# Reviewing a minibinder against HmvA

The target was the DNA-binding protein HmvA from Methanococcus voltae.

Target sequence: MIPKGTVKRIMKDNTEMYVSTESVVALVDILQEMIVTTTKIAEENAAKDKRKTIKARDIEECDAERLKEKILQVSERTEKVNMLANEILHVIASELERY

Starting binder: SLNSKKKKFKKIIKQLIKKIKKQNGDSPETKFQIFLIKKLSKKVLKIGDSKMLDRLIKRLKKLQ

Predicted structure:
């Protein structure tokens, strides 16, 4: 679990506004989901090389293409819960893929 | 104009996010989907040309 104190400190260093406890908790939840998803992508990258160890290069390949892949992955997991958000993500991602 | 299309795109996205929140406002999955929508929308506004915005406006209006 990401320490809330660390996240709050980083947030405070990057804004002039007050940072509520609820906003820190919300950001921690987002960051933890990104860690889990990034790890799954890195696992796939290592497996393509027939490795069982995630290396830095497996994570460092995070770019626009990996963002698009992550969005599609999230859309599939949440289809059961929010179909509208899934459709919006698909529309935007498909147009961005053209560039 | 490109700026007019960007403003229209922002308005449509804002309205769609409100609709999502009414359906499933507090789930962690829905919060993450909203975060991604906002992130991709910022990229559209940064690199998007008139053709991309025209297509997005048309396609997203169907979801309103």
């Amino acid at each position: 679990m990401i320490p809330k104190g660390t996240v709050k400190r980083i947030m405070k260093d990057n804004t002039e506004m007050y940072v509520s406890t609820e906003s820190v908790v919300a950001l921690v939840d987002i960051l933890q989901e990104m860690i889990v998803t990034t790890t799954k992508i890195a696992e796939e990258n290592a497996a393509k090389d027939k490795r069982k160890t995630i290396k830095a290069r497996d994570i460092e390949e995070c770019d626009a293409e990996r963002l698009k892949e992550k969005i599609l992955q999230v859309s599939e997991r949440t289809e059961k819960v929010n179909m509208l958000a899934n459709e919006i993500l698909h529309v935007i991602a498909s147009e961005l893929e053209r560039y | 104009s490109l700026n007019s299309k960007k403003k229209k795109f922002k308005k449509i996205i804002k309205q769609l996010i409100k609709k999502i929140k009414k359906q499933n406002g507090d789930s962690p999955e829905t919060k993450f989907q909203i975060f991604l929508i906002k992130k991709l929308s910022k990229k559209v506004l940064k690199i998007g040309d008139s053709k991309m915005l025209d297509r997005l406006i048309k396609r997203l209006k169907k979801l309103q």

Every structure and every verdict on binding here came from prediction, not measurement.

## Design 1

After binder substitutions P28G and F32Y, the predicted interaction was essentially undisturbed, so neither was kept. In helix 2, the aromatic ring moved from target V74 to M34, while G28 only grazed target I30.

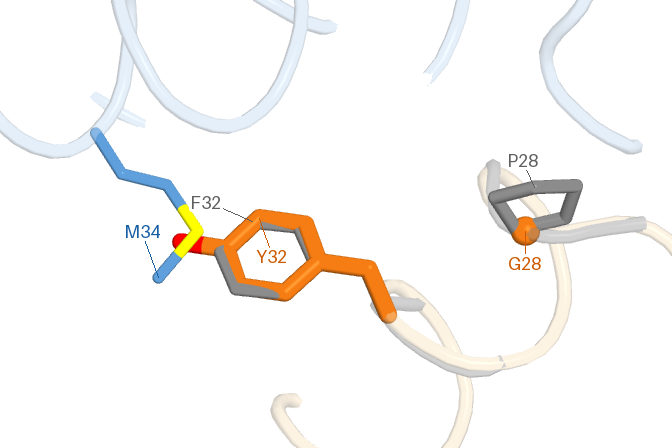
F32Y and P28G near target M34, with old side chains gray, new ones orange and target residues blue. Throughout, dashed lines are the polar contacts of just the one model drawn; a bond that most other predictions lack is treated as absent in the text.

## Design 2

Modelled binding after M52S and R55W moved downward from the start, and no reliable pose emerged. In helix 3, M52 had rested against target L96 and Y99, and R55 had formed a salt bridge with target E95. Losing either interaction could have been responsible.

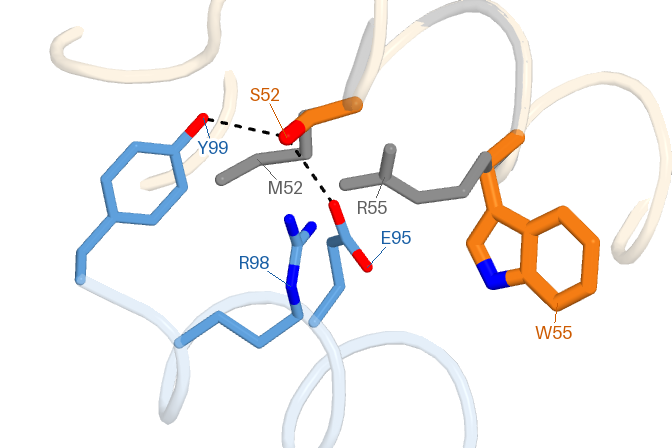
M52S and R55W beside target E95, R98 and Y99.

## Design 3

For the Q23N, S41M and K43M variant, predicted affinity stayed level, and the starting binder was retained. Binder position 43 left target L96 for D63, A64 and L67, while N23 and M41 made little contact. Binder L40 also lost target L96, so gains and losses may have cancelled.

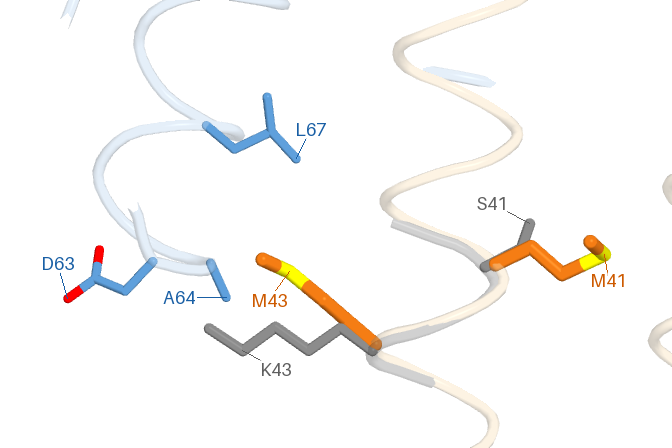
K43M and S41M with target D63, A64 and L67.

## Design 4

Q23I, I34A and Q64L made a poorer predicted binder than the start. I23 reached target R77 and V81, which the glutamine had not, while A34 and L64 stayed off the interface. The pose shifted, however, and binder D49 lost its hydrogen bond to target Y99.

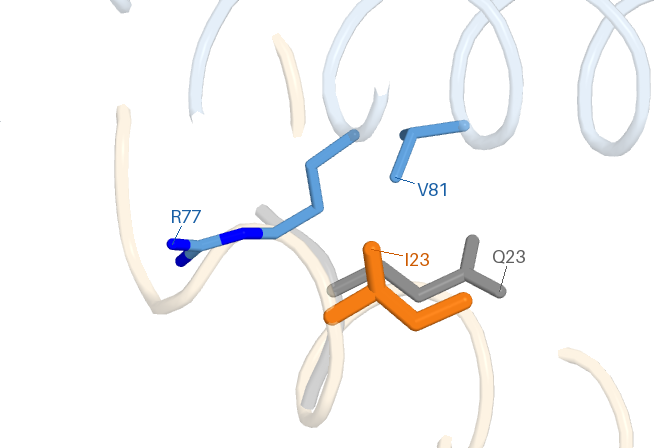
Q23I beside target R77 and V81.

## Design 5

With K18N and I20M, the computed strength of binding persisted, and neither was adopted. Binder position 18 lay outside the interface. M20 covered target L84, A85 and I88 as isoleucine had, suggesting that this patch accepted either hydrophobic side chain.

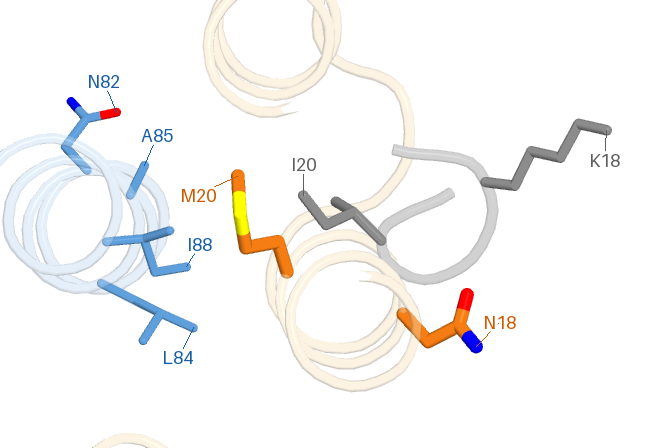
I20M and K18N with target N82, L84, A85 and I88.

## Design 6

According to the prediction, N24Q, F32Y and V44A made the binder better at holding the target, and this became the best design so far. The longer amide at binder position 24 hydrogen-bonded to the target backbone at A85 instead of V81. Y32 moved from target V74 to M34, and A44 nearly let go of target L96. F32Y had brought no gain in design 1, which hinted at the other substitutions or the combination.

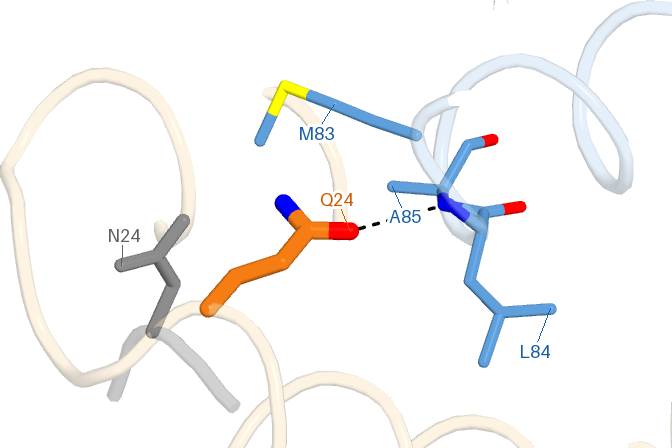
N24Q beside target M83, L84 and A85.

## Design 7

Due to Q24N, E29T and Y32F, the predicted interaction was severely undermined, and the binder could not be placed with confidence. E29 had made no stable contact, whereas the two reversions changed residues that had engaged target A85 and M34, making them plausible causes.

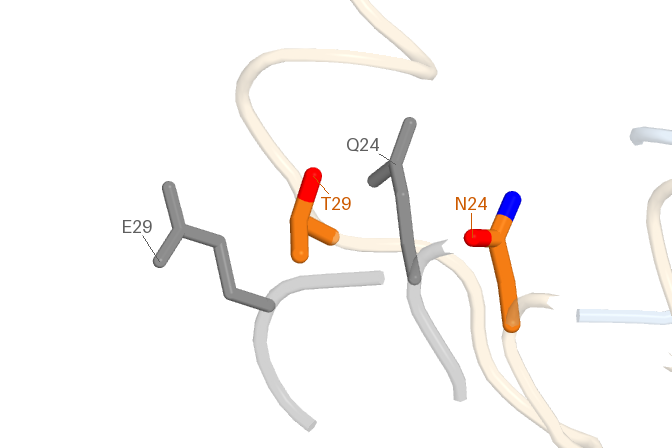
Q24N and E29T, with no target residue near enough to draw.

## Design 8

Modelled binding after Q24W, I47L and L60I dropped far below the best design so far, with no dependable pose. A bulky ring replaced the amide that had bonded to target A85. The subtler substitutions could also have spoiled the fit, at 47 against target L96 and at 60 against target I88 and V91.

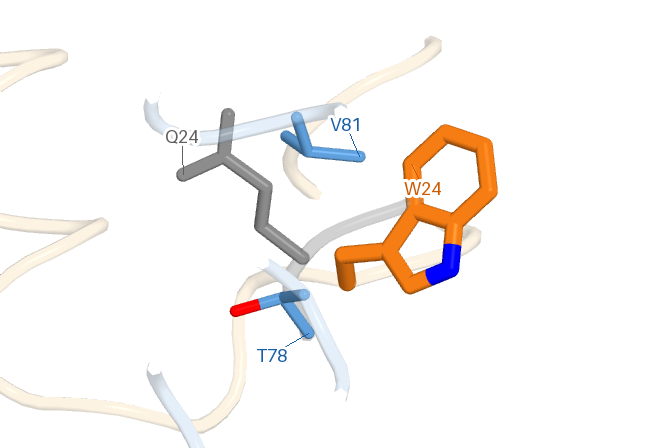
Q24W near target T78 and V81.

## Design 9

For the P28L, I47M and R55N variant, predicted affinity probably fell. L28 found new contacts with target T37 and I71, but M47 only brushed target L96, and neutral N55 could not keep the salt bridge to target E95. Those losses may have outweighed the added packing.

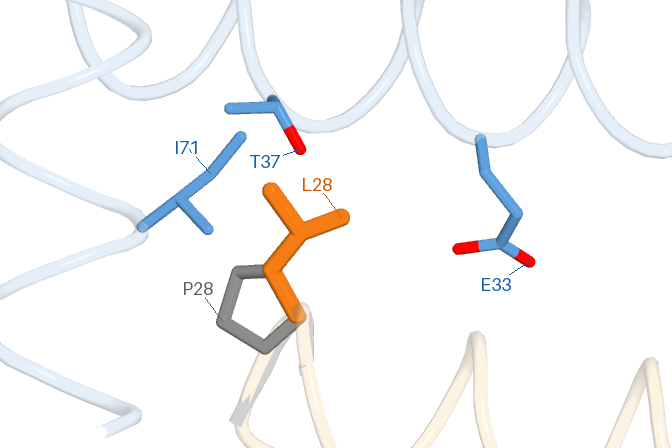
P28L with target E33, T37 and I71.

## Design 10

Relative to the best design so far, L16F and K46N gave a poorer predicted binder. F16 kept target I88 and added L84, but binder I20 lost both, as though the larger ring had displaced its neighbor. Binder position 46 made no steady contact with either side chain.

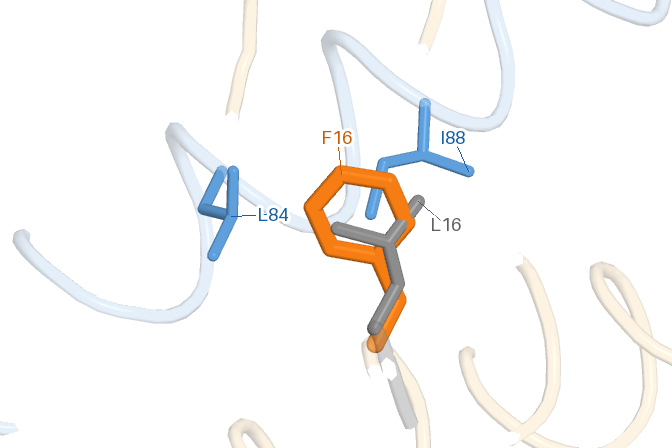
L16F against target L84 and I88.

## Design 11

With D49L, M52T and L63F, the expected strength of binding shrank. L49 could not hydrogen-bond to target Y99, the shorter T52 lost target E95 and L96, and binder R55 lost its salt bridge. F63 added target L84 and V91, apparently without compensating.

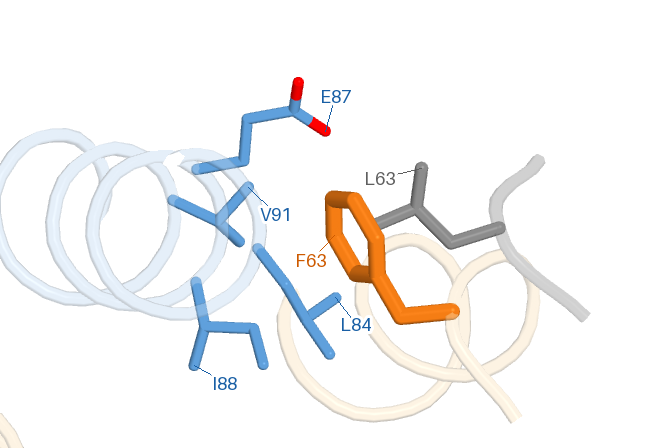
L63F among target L84, E87, I88 and V91.

## Design 12

E29T, S41M and D49A were predicted to leave the binder probably worse at holding the target. A49 still lay against target Y99 but lacked the hydrogen bond, echoing design 11, while T29 and M41 made little contact. Binder I20 also slipped off target L84 and I88, so the cause remained open.

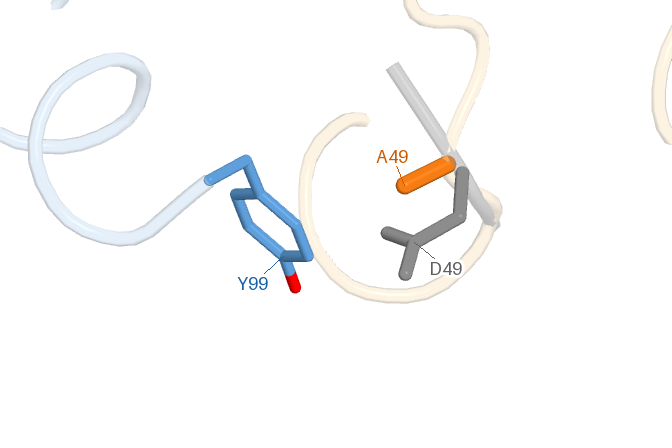
D49A beside target Y99.

## Design 13

Due to Q24M, A44I and R55W, the modelled interaction was badly undermined, leaving no trustworthy pose. The side chains that had bonded to target A85 and E95 were both gone, and bulk was added near target L96. Both designs containing R55W fared poorly, though neither tested it alone.

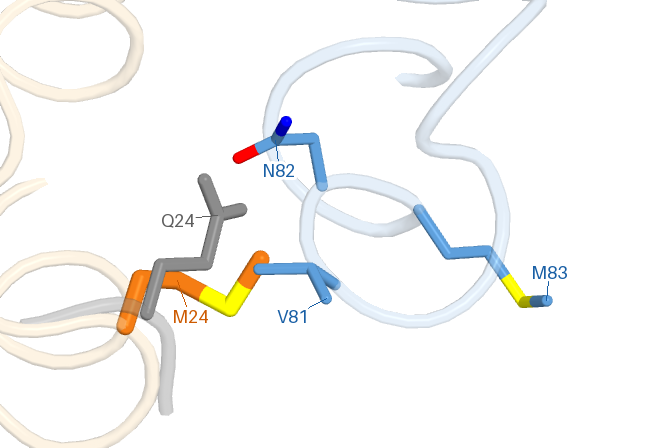
Q24M near target V81, N82 and M83.

## Design 14

Per the model, binding after Q23I and L36R moved upward, and both were carried forward. Q23 had merely grazed target L84, whereas I23 settled against target R77, K80 and V81. Arginine and lysine have hydrocarbon stems that can suit such a partner. R36 kept target L89 but gave up I71, and binder Q24 moved its hydrogen bond to the backbone of target V74. Since Q23I had also appeared in the weaker design 4, any benefit from it seemed to depend on context.

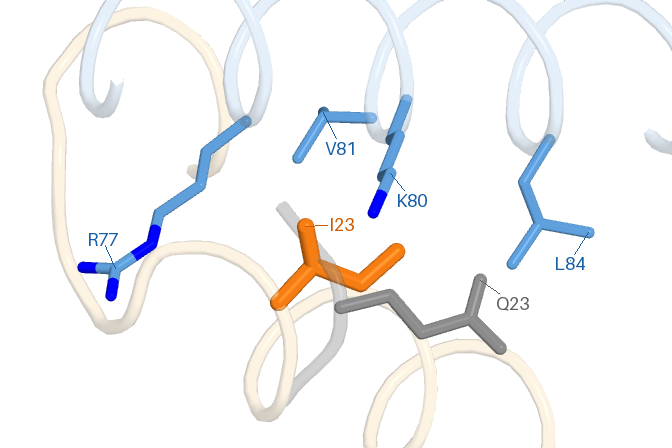
Q23I among target R77, K80, V81 and L84.

## Design 15

For the P28G, E29T and L56A variant, predicted affinity rose sharply, making it the best design so far. P28 had touched target M1, and E29 had hydrogen-bonded to target N82. Now the backbones of G28 and T29, along with the threonine hydroxyl, bonded to target D29. Binder Y32 gained target T21 and E22, while A56 gave up most of leucine's packing on target V91, I92 and E95.

Replacing proline frees a backbone NH, and removing glutamate removes a like charge, so together they plausibly helped the start of helix 2 approach the target's aspartate. E29T had appeared without P28G in designs 7 and 12, neither of which improved.

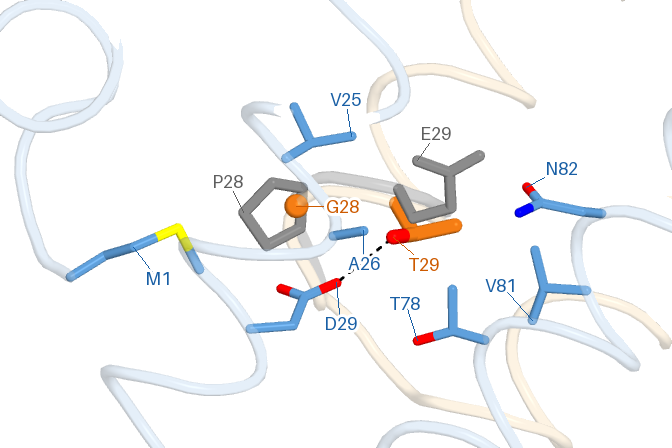
E29T and P28G with target D29 and its surroundings, including V25, T78, V81 and N82.

## Design 16

Relative to the best design so far, S27R and I37W made a far poorer predicted binder, with no credible pose. I37 had fitted against target A85, I88 and L89, where tryptophan was likely too large. R27 might also have disturbed the neighboring bonds to target D29.

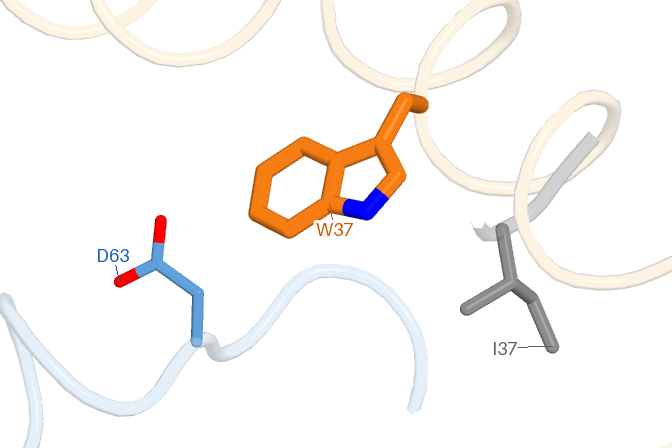
I37W with target D63.

## Design 17

With Q24N, Y32F and R59K, the computed strength of binding shrank. The shorter N24 still touched target R77 but lost the hydrogen bonds to target V74 and T78. K59 kept the salt bridge to target E95, but lost the bond to S94 and sat near the target's like-charged R98. F32 retained tyrosine's contacts.

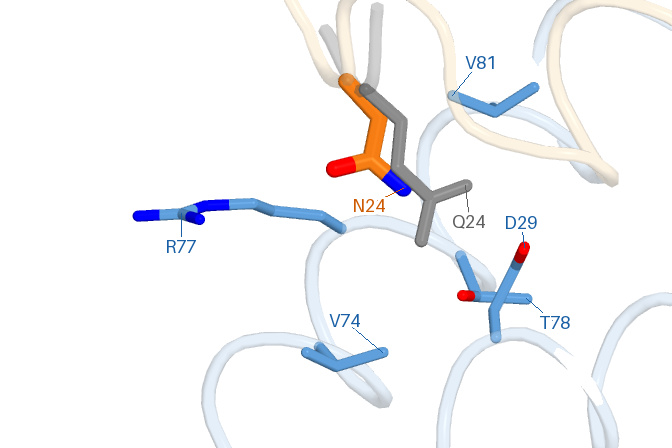
Q24N with target D29, V74, R77, T78 and V81.

## Design 18

According to the prediction, K19W, M52V and L63N made the binder much worse at holding the target, and its placement became uncertain. K19 had lain against target L84, M52 against target E95, L96 and Y99, and L63 against target E87 and I88. Added bulk, shorter reach and new polarity, respectively, could each have hurt.

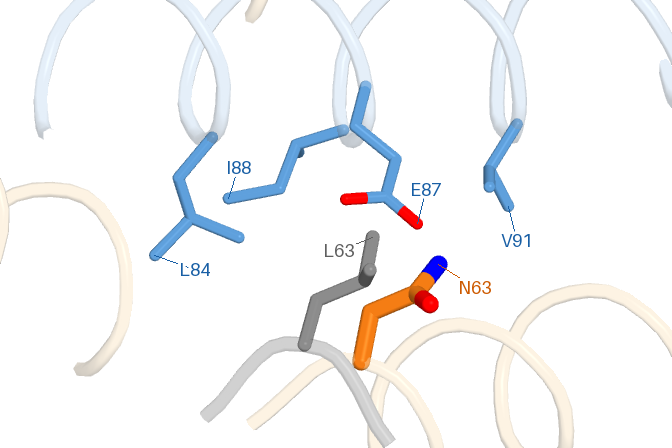
L63N near target L84, E87, I88 and V91.

## Design 19

Due to Y32F and I37L, the predicted interaction was undermined. F32 still met target T21, E22 and V25, so the contacts revealed no role for the missing hydroxyl. L37 lost target A85, and binder I47 lost target L96, suggesting that even altered branching could unsettle helix 2.

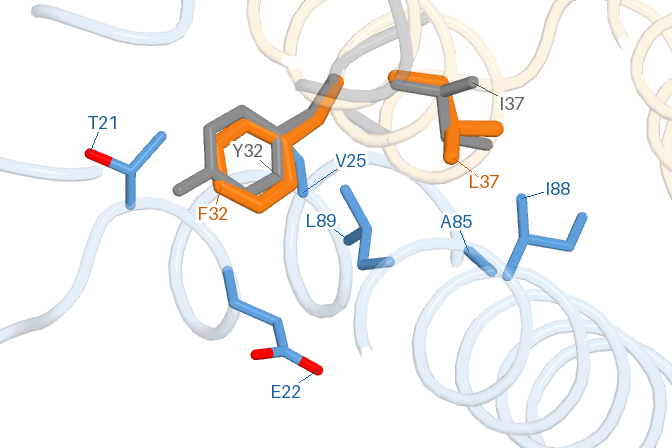
Y32F and I37L with target T21, E22, V25, A85, I88 and L89.

## What the predictions favored

Design 15 was the best overall, with far stronger predicted binding than the start. It carried Q23I, N24Q, P28G, E29T, F32Y, L36R, V44A and L56A.

Final binder: SLNSKKKKFKKIIKQLIKKIKKIQGDSGTTKYQIFRIKKLSKKALKIGDSKMLDRAIKRLKKLQ

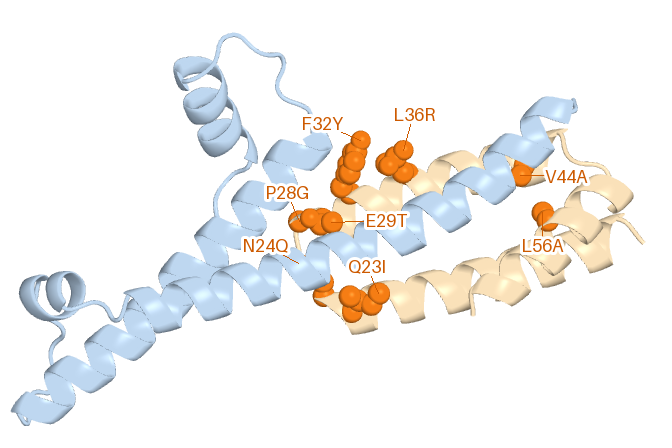
The final complex, with the target pale blue, the binder pale orange and side chains that differ from the start as orange spheres.

No substitution was tested alone, so preferences at individual positions remain inferences. The predictions favored medium-sized hydrophobic side chains at binder positions 16, 20, 37, 40, 47, 52, 60 and 63, covering the target from V81 to Y99. They also favored binder I23 against target R77, K80 and V81, and binder Y32 against target T21, E22 and V25.

Around that core, they favored polar partners with suitable reach: binder Q24 for target V74 and T78, binder G28 and T29 for target D29, binder D49 for target Y99, and binder R55 and R59 for target E95. They argued against stripping those partners, shortening M52, or introducing large rings at binder positions 16, 19, 24, 37, 55 and 63. Extra hydrophobic contact generally failed to rescue designs that gave up those polar side chains.